The target is the bacterial large ribosomal subunit protein uL22: MEIKAQLNYFRVSPRKARAVAQLVVGLPVNTAITQLTFARKRSVPALVKLLKSAIANAKNNFRLDSKNLYVKEFRIDEAPPLKRHMPRARGRATPIKKRGSHISLVLEETKPKTQEKLKNRRNKKINT

The starting design is a 64-residue minibinder: DDIYYYYAKDKKGRRIRLFIRYFPKEDVYIVLLRIDDNPPLILYVADTLEEALREFEEIKRRLQ

Computed backbone of the complex, before any changes:
Amino acid sequence: MEIKAQLNYFRVSPRKARAVAQLVVGLPVNTAITQLTFARKRSVPALVKLLKSAIANAKNNFRLDSKNLYVKEFRIDEAPPLKRHMPRARGRATPIKKRGSHISLVLEETKPKTQEKLKNRRNKKINT
Amino acid sequence: DDIYYYYAKDKKGRRIRLFIRYFPKEDVYIVLLRIDDNPPLILYVADTLEEALREFEEIKRRLQ
């Protein structure tokens, strides 16, 4: 079972987010949070919040314990920059900090031992 | 690849490995701390090696 979460227009450098994602993909979700929690300022705390939000959704909506979840996918796409869409209200120069990322997170339930056992039996018992 | 290793033990005897990992495709450097055999902790994400080294040396100094 997969739990999907997405955060659009997040103020994260795509390069830095992609590098962090490589370190986190494939790990249990609690391990991934631990890896990220000690990072200094830069956007990593926001990734922790996204992970925790996805875990809460899995628990509340699907009754899945975080112990049984791992990070299956952590994808970063560039968001289009925001431009000349603000006719006046704020009345100041265009900020240069409109860069953003679209972050797609997929958590997956750790496969039950029985399902893994059935697959391994199939591959090994092709002669039988 | 991993570069600039520092090895130490903390007050409780846990093995500490501080290092920098370069990500060629993203062109970034990450300062990582490994305690015993646990997955490495992400301490700092840098744009340049010089920035990563500054943070690495600061953290190393606090570990001593």

All structures and outcomes here are computed, with each change judged by its predicted interface rather than by experiment.

The binder lays its sheet against a helical part of the target and the adjoining loop. Its fourth strand runs along that loop, where Ile42 makes backbone hydrogen bonds with target Gln35 and Ala39, and Leu43 with target Arg40. Binder Phe23, Ile30 and Ile42 gather around target Leu23, while binder Leu41 rests on target Thr34 and Phe38. Around these contacts, binder Glu26 and Asp47 meet target Arg15, Asp47 also reaches target Lys16, and binder Glu55 pairs with target Arg40. Each mutant is made from, and compared with, the best design so far, called the working design.

## Mutant 1: positions 12 and 42

Changing lysine 12 to glutamate and isoleucine 42 to valine leaves predicted affinity about level. Loop position 12 has no lasting target contact either way. Val42 keeps both backbone bonds and touches target Leu36 instead of Leu23, apparently an even trade. Neither swap is kept.

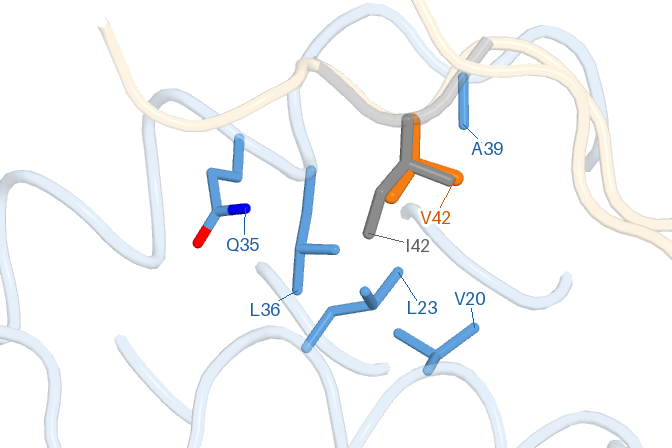
Isoleucine 42 to valine near target Leu23, Gln35 and Leu36, with the old side chain gray, the new one orange and target residues blue. Each close-up shows one of several predicted models, with close polar atoms joined by dashes; some don't hold up in repeat predictions, and the text doesn't count them.

## Mutant 2: positions 30 and 43

With isoleucine 30 to alanine and leucine 43 to isoleucine, the binder is predicted to bind more tightly. Ala30, on the third strand, gives up contact with target Ala19 and Leu23, but binder Leu32 now reaches Leu23. Ile43 keeps the backbone bond to target Arg40 and also lies against that residue. Its branched side chain suits a strand and may steady the pairing, though neither swap is tested alone. This becomes the working design.

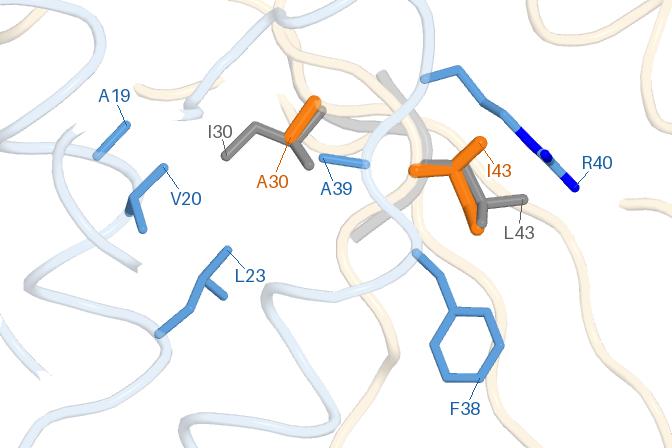
Leucine 43 to isoleucine and isoleucine 30 to alanine, with target Ala19, Leu23 and Arg40.

## Mutant 3: positions 42, 44, 46 and 58

Isoleucine 42 to proline, tyrosine 44 to aspartate, alanine 46 to phenylalanine and glutamate 58 to arginine together rank far lower. Proline has no backbone NH to donate, and position 42 loses its bonds to target Gln35 and Ala39, a likely cause. Arg58 forfeits a salt bridge with target Lys41, although Asp44 forms one. Phe46, like the alanine, only grazes target Lys16.

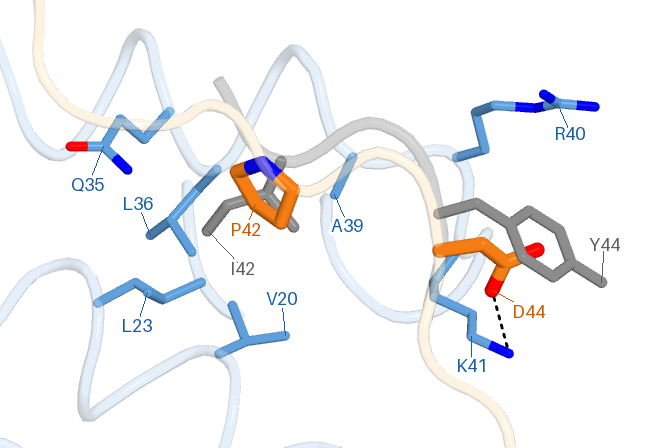
Isoleucine 42 to proline and tyrosine 44 to aspartate, with target Gln35, Ala39 and Lys41.

## Mutant 4: positions 26 and 41

Predicted affinity falls sharply with glutamate 26 to glutamine and leucine 41 to methionine. The model cannot place this mutant reliably, so only the old contacts offer clues. Glu26 lies against target Arg15 and Arg18 and hydrogen-bonds to Gln22, and glutamine removes its complementary charge. The more flexible methionine may also sit less well on target Phe38.

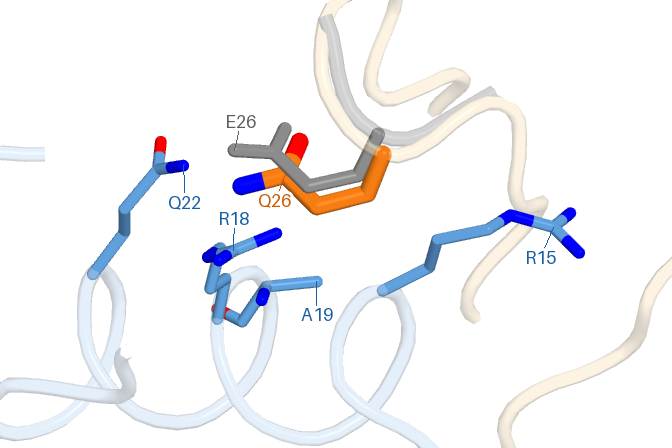
Glutamate 26 to glutamine, overlaid on the earlier pose beside target Arg15, Arg18 and Gln22.

## Mutant 5: positions 26 and 44

Glutamate 26 to lysine with tyrosine 44 to serine is expected to hurt badly. No dependable pose emerges. Lysine would bring positive charge toward target Arg15 and Arg18, while serine removes the ring that covers target Arg40, Lys41 and Ser43.

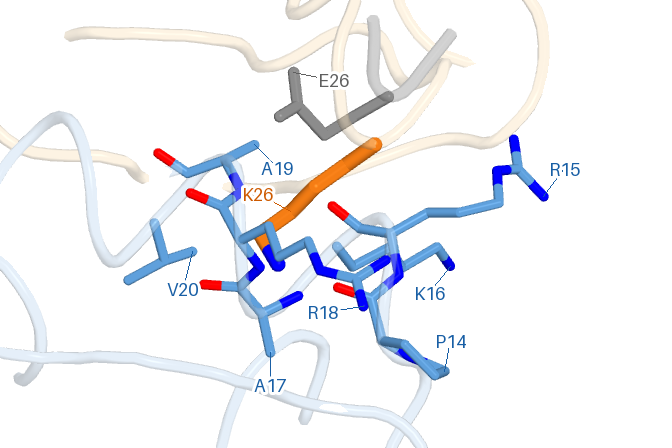
Glutamate 26 to lysine, set on the earlier pose near target Arg15 and Arg18.

## Mutant 6: positions 28 and 43

Swapping valine 28 to glutamate and isoleucine 43 to valine ranks much lower, and the binder's placement becomes uncertain. Val28 rests on target Arg15, so an acid might seem suitable, but the site may need a compact nonpolar group. Valine at 43 also offers target Arg40 one carbon less.

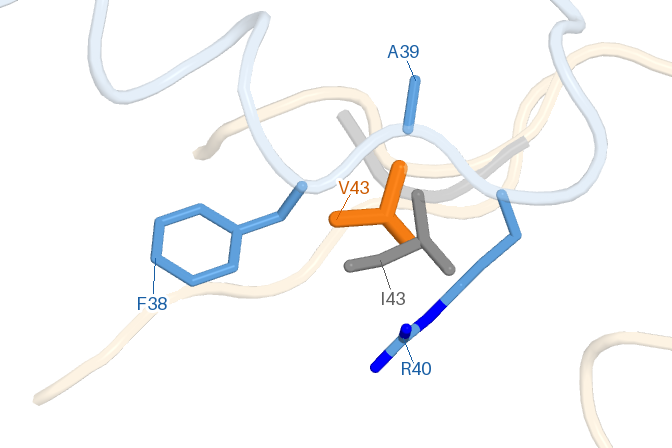
Isoleucine 43 to valine, superimposed on the earlier pose by target Phe38, Ala39 and Arg40.

## Mutant 7: positions 28, 42, 45 and 46

This mutant combines valine 28 to lysine, isoleucine 42 to methionine, valine 45 to isoleucine and alanine 46 to asparagine. It is predicted to bind far more weakly and has no clear pose. Lys28 could repel target Arg15, while the other three swaps reshape the fourth strand where it meets target Leu23 and Lys16.

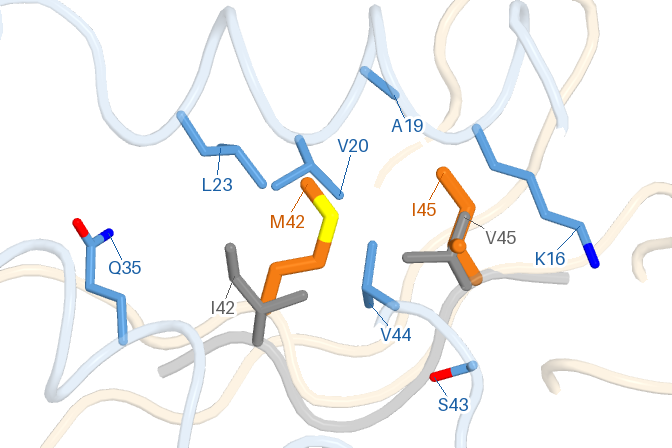
Isoleucine 42 to methionine and valine 45 to isoleucine, on the earlier pose with target Lys16, Leu23 and Gln35.

## Mutant 8: positions 27, 42, 45 and 55

Aspartate 27 to glutamate, isoleucine 42 to threonine, valine 45 to alanine and glutamate 55 to threonine are predicted to impair binding severely. The pose is unresolved. Smaller side chains at 42 and 45 would offer target Leu23 and Lys16 less nonpolar surface, and Thr55 cannot keep the helix's salt bridge to target Lys41.

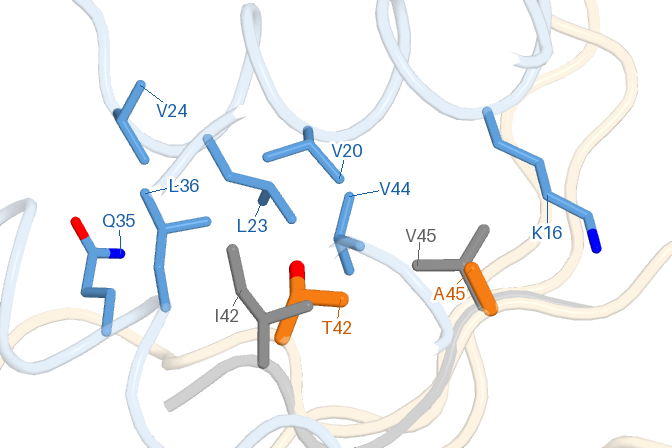
Isoleucine 42 to threonine and valine 45 to alanine, overlaid on the earlier pose near target Lys16 and Leu23.

## Mutant 9: positions 41 and 55

After leucine 41 to glutamine and glutamate 55 to aspartate, predicted affinity falls steeply. No trustworthy placement remains. Glutamine puts a polar amide where leucine covers target Thr34 and Phe38, and aspartate, though still acidic, may be too short to reach target Lys41.

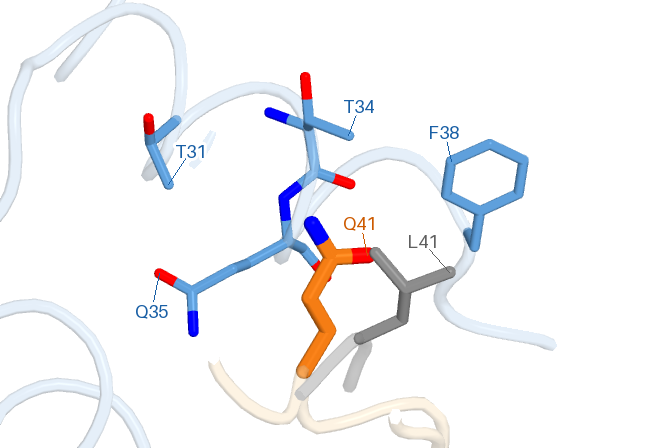
Leucine 41 to glutamine, placed on the earlier pose against target Thr34 and Phe38.

## Mutant 10: positions 23 and 47

Phenylalanine 23 to tyrosine plus aspartate 47 to asparagine ranks far below the working design. With the pose in doubt, either could be responsible. Tyrosine adds a hydroxyl to the ring lying on target Ala19, Gln22 and Leu23, and asparagine removes the charge that pairs with target Arg15 and Lys16.

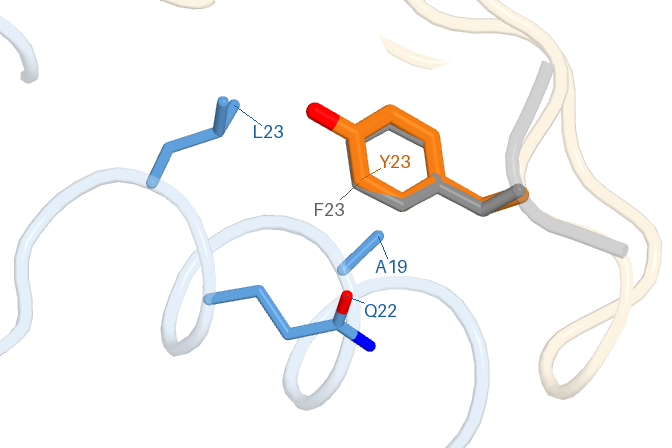
Phenylalanine 23 to tyrosine, shown on the earlier pose with target Ala19, Gln22 and Leu23.

## Mutant 11: positions 26 and 43

Much weaker binding is predicted for glutamate 26 to isoleucine with isoleucine 43 to alanine. The model settles on no pose. Isoleucine's side chain can neither complement the target's arginines nor hydrogen-bond to its Gln22, and alanine removes most of the bulk beside target Arg40.

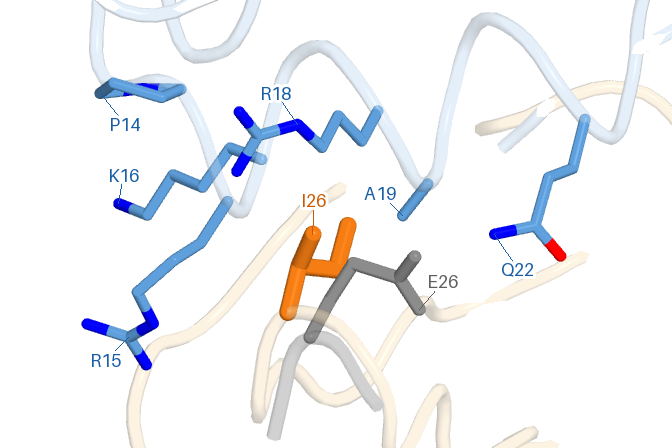
Glutamate 26 to isoleucine, overlaid on the earlier pose near target Arg15, Arg18 and Gln22.

## Mutant 12: positions 17, 29, 44 and 46

With arginine 17 to serine, tyrosine 29 to tryptophan, tyrosine 44 to aspartate and alanine 46 to valine, predicted affinity rises. Asp44 trades the ring's broad contact for a salt bridge with target Lys41, and binder Val45 gains a backbone bond to the same lysine. These may outweigh the salt bridges lost between binder Glu55 and target Lys41 and between binder Asp47 and target Arg15.

Positions 17 and 29 make no stable target contact, and Val46 only brushes target Lys16. Asp44 also appears in mutant 3, which suggests that the other swaps caused that loss. All four swaps enter the working design.

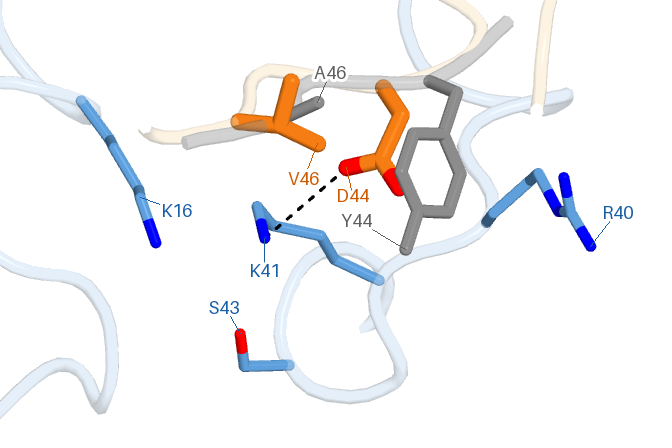
Tyrosine 44 to aspartate and alanine 46 to valine, with target Lys16, Arg40 and Lys41.

## Mutant 13: positions 1, 29, 41 and 43

Aspartate 1 to serine, tryptophan 29 to tyrosine, leucine 41 to phenylalanine and isoleucine 43 to methionine are together expected to hurt. Positions 1 and 29 stay clear of the target, and Phe41 touches the same residues as leucine. Met43 keeps its backbone bond to target Arg40 but no longer nestles against it, and binder Val45 loses its bond to target Lys41. The strand may sit less snugly, even though binder Asp47 regains target Arg15.

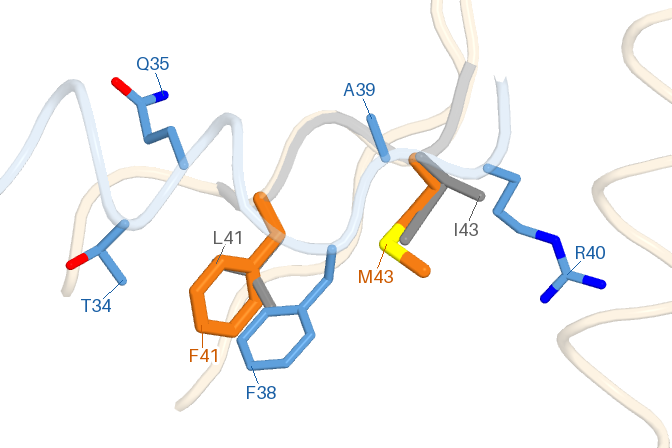
Leucine 41 to phenylalanine and isoleucine 43 to methionine, with target Thr34, Phe38 and Arg40.

## Mutant 14: positions 23, 28, 39 and 43

Predicted affinity falls a long way with phenylalanine 23 to isoleucine, valine 28 to glutamate, proline 39 to glutamine and isoleucine 43 to tyrosine. No reliable pose survives to separate the causes. The swaps alter nonpolar contacts across the site, at target Leu23, Arg15, Leu27 and Arg40 respectively.

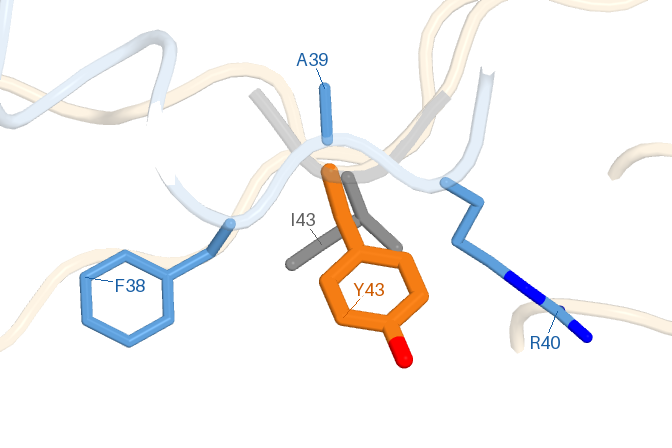
Isoleucine 43 to tyrosine, superimposed on the earlier pose beside target Phe38 and Arg40.

## Mutant 15: positions 23 and 43

Phenylalanine 23 to methionine and isoleucine 43 to glutamate rank much lower. Met23 retains the ring's three target partners, but Glu43 touches target Phe38 and loses the backbone bond to Arg40. Binder Leu32 also leaves target Leu23. An acid beside an arginine apparently cannot make up for disturbed strand pairing.

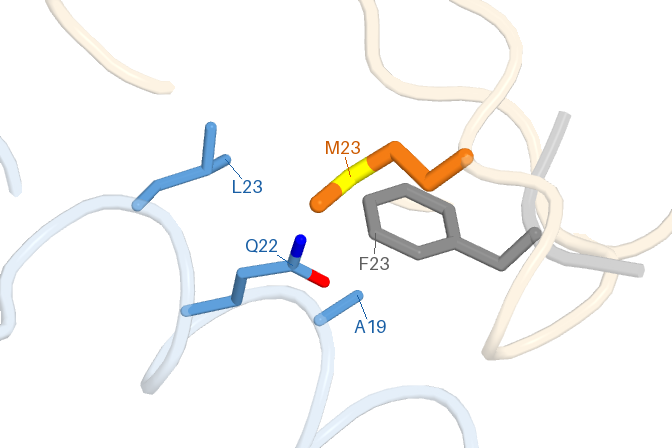
Phenylalanine 23 to methionine against target Ala19, Gln22 and Leu23.

## Mutant 16: positions 32 and 55

The pairing of leucine 32 to valine with glutamate 55 to glutamine is predicted to impair binding heavily. The pose is uncertain. Valine may fall short of target Leu23, and glutamine cannot form the salt bridge that Glu55 now makes with target Arg40.

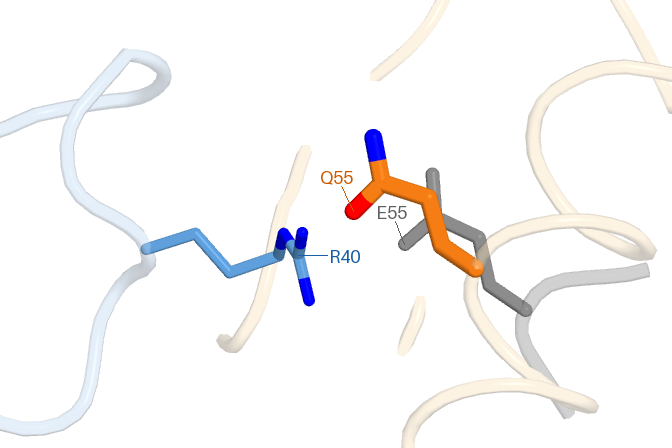
Glutamate 55 to glutamine near target Arg40.

## Mutant 17: positions 1 and 25

Aspartate 1 to serine with lysine 25 to arginine is predicted to improve binding. Neither loop position holds a target contact before or after, and binder Ile42 loses its backbone bond to target Ala39, so the contacts do not explain the gain. Both swaps join the working design.

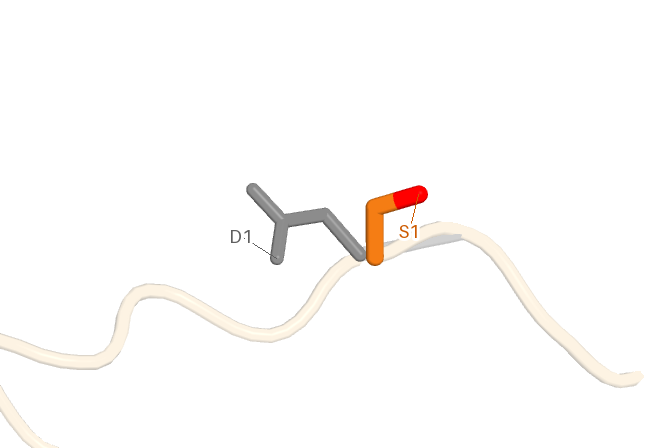
Aspartate 1 to serine, with no target residue near enough to draw.

## Mutant 18: positions 26, 32, 45 and 58

Glutamate 26 to leucine, leucine 32 to phenylalanine, valine 45 to lysine and glutamate 58 to aspartate are expected to hurt greatly. The model finds no convincing placement. Leu26 removes an acid near target Arg15, and Lys45 adds a like charge beside target Lys16. Phe32 may crowd target Leu23, and Asp58 may not reach target Arg40.

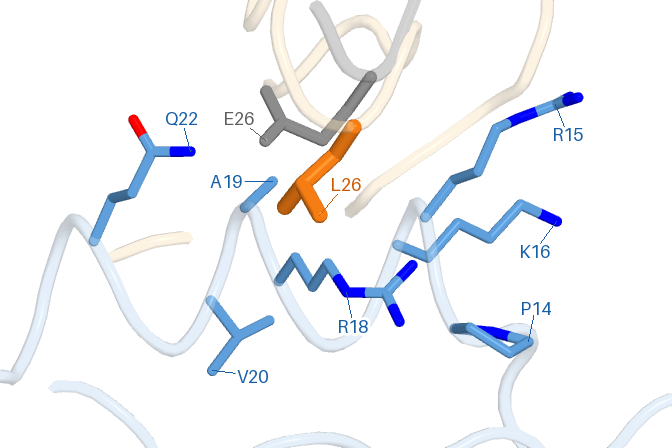
Glutamate 26 to leucine, set on the earlier pose with target Arg15, Arg18 and Gln22.

## Mutant 19: positions 23, 39, 40 and 43

With phenylalanine 23 to tyrosine, proline 39 to leucine, proline 40 to asparagine and isoleucine 43 to phenylalanine, the binder is predicted to bind far more weakly. Tyr23 and Asn40 keep the old contacts, Leu39 moves from target Leu27 and Thr31 to Thr34 and Gln35, and Phe43 adds target Phe38. Binder Ile42 regains its bond to target Ala39, while Val45 loses its bond to target Lys41. These shifts hardly explain so large a drop, though removing two prolines may loosen the loop.

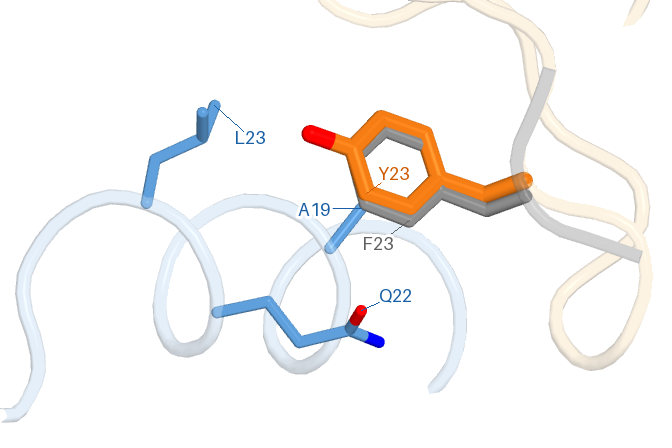
Phenylalanine 23 to tyrosine beside target Ala19, Gln22 and Leu23.

## What the target asks of a binder

The best design is mutant 17, which carries the swaps of mutants 2 and 12 as well as its own. It ranks far higher than the start and has a confidently predicted interface.

Its sequence is: SDIYYYYAKDKKGRRISLFIRYFPREDVWAVLLRIDDNPPLIIDVVDTLEEALREFEEIKRRLQ

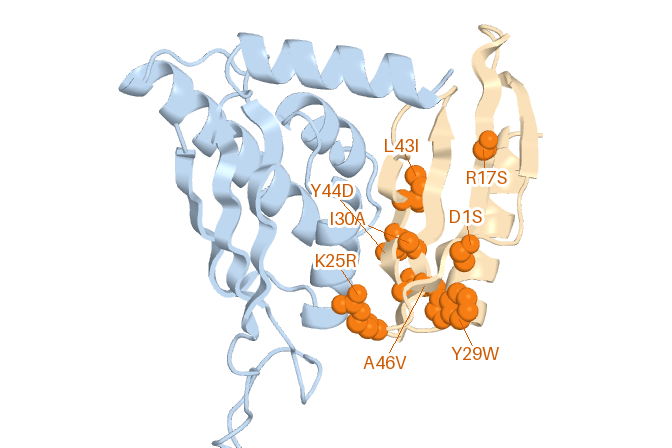
The final complex, with the target pale blue, the binder pale orange and side chains that differ from the start as orange spheres.

Every mutant changes several residues, so preferences at single positions are inferences. The predictions favor a binder strand whose backbone pairs with target Gln35, Arg40 and Lys41, carrying leucine at 41 against target Phe38, isoleucine at 42 and 43, and valine at 45. Valine also appears tolerated at 42. They favor nonpolar cover for target Leu23 from binder Phe23, Leu32 and Ile42, with small alanine accommodated at 30, and they favor keeping binder Val28 against target Arg15 and the prolines at 39 and 40.

Around this core, the predictions favor acids facing the target's basic residues: Glu26 near Arg15 and Arg18, Asp47 at Arg15 and Lys16, Asp44 at Lys41, and Glu55 and Glu58 at Arg40. They argue against neutralizing, reversing or shortening those acids, against proline within the pairing strand, and against charged side chains at binder positions 28, 43 and 45, even where an acid would face a target arginine.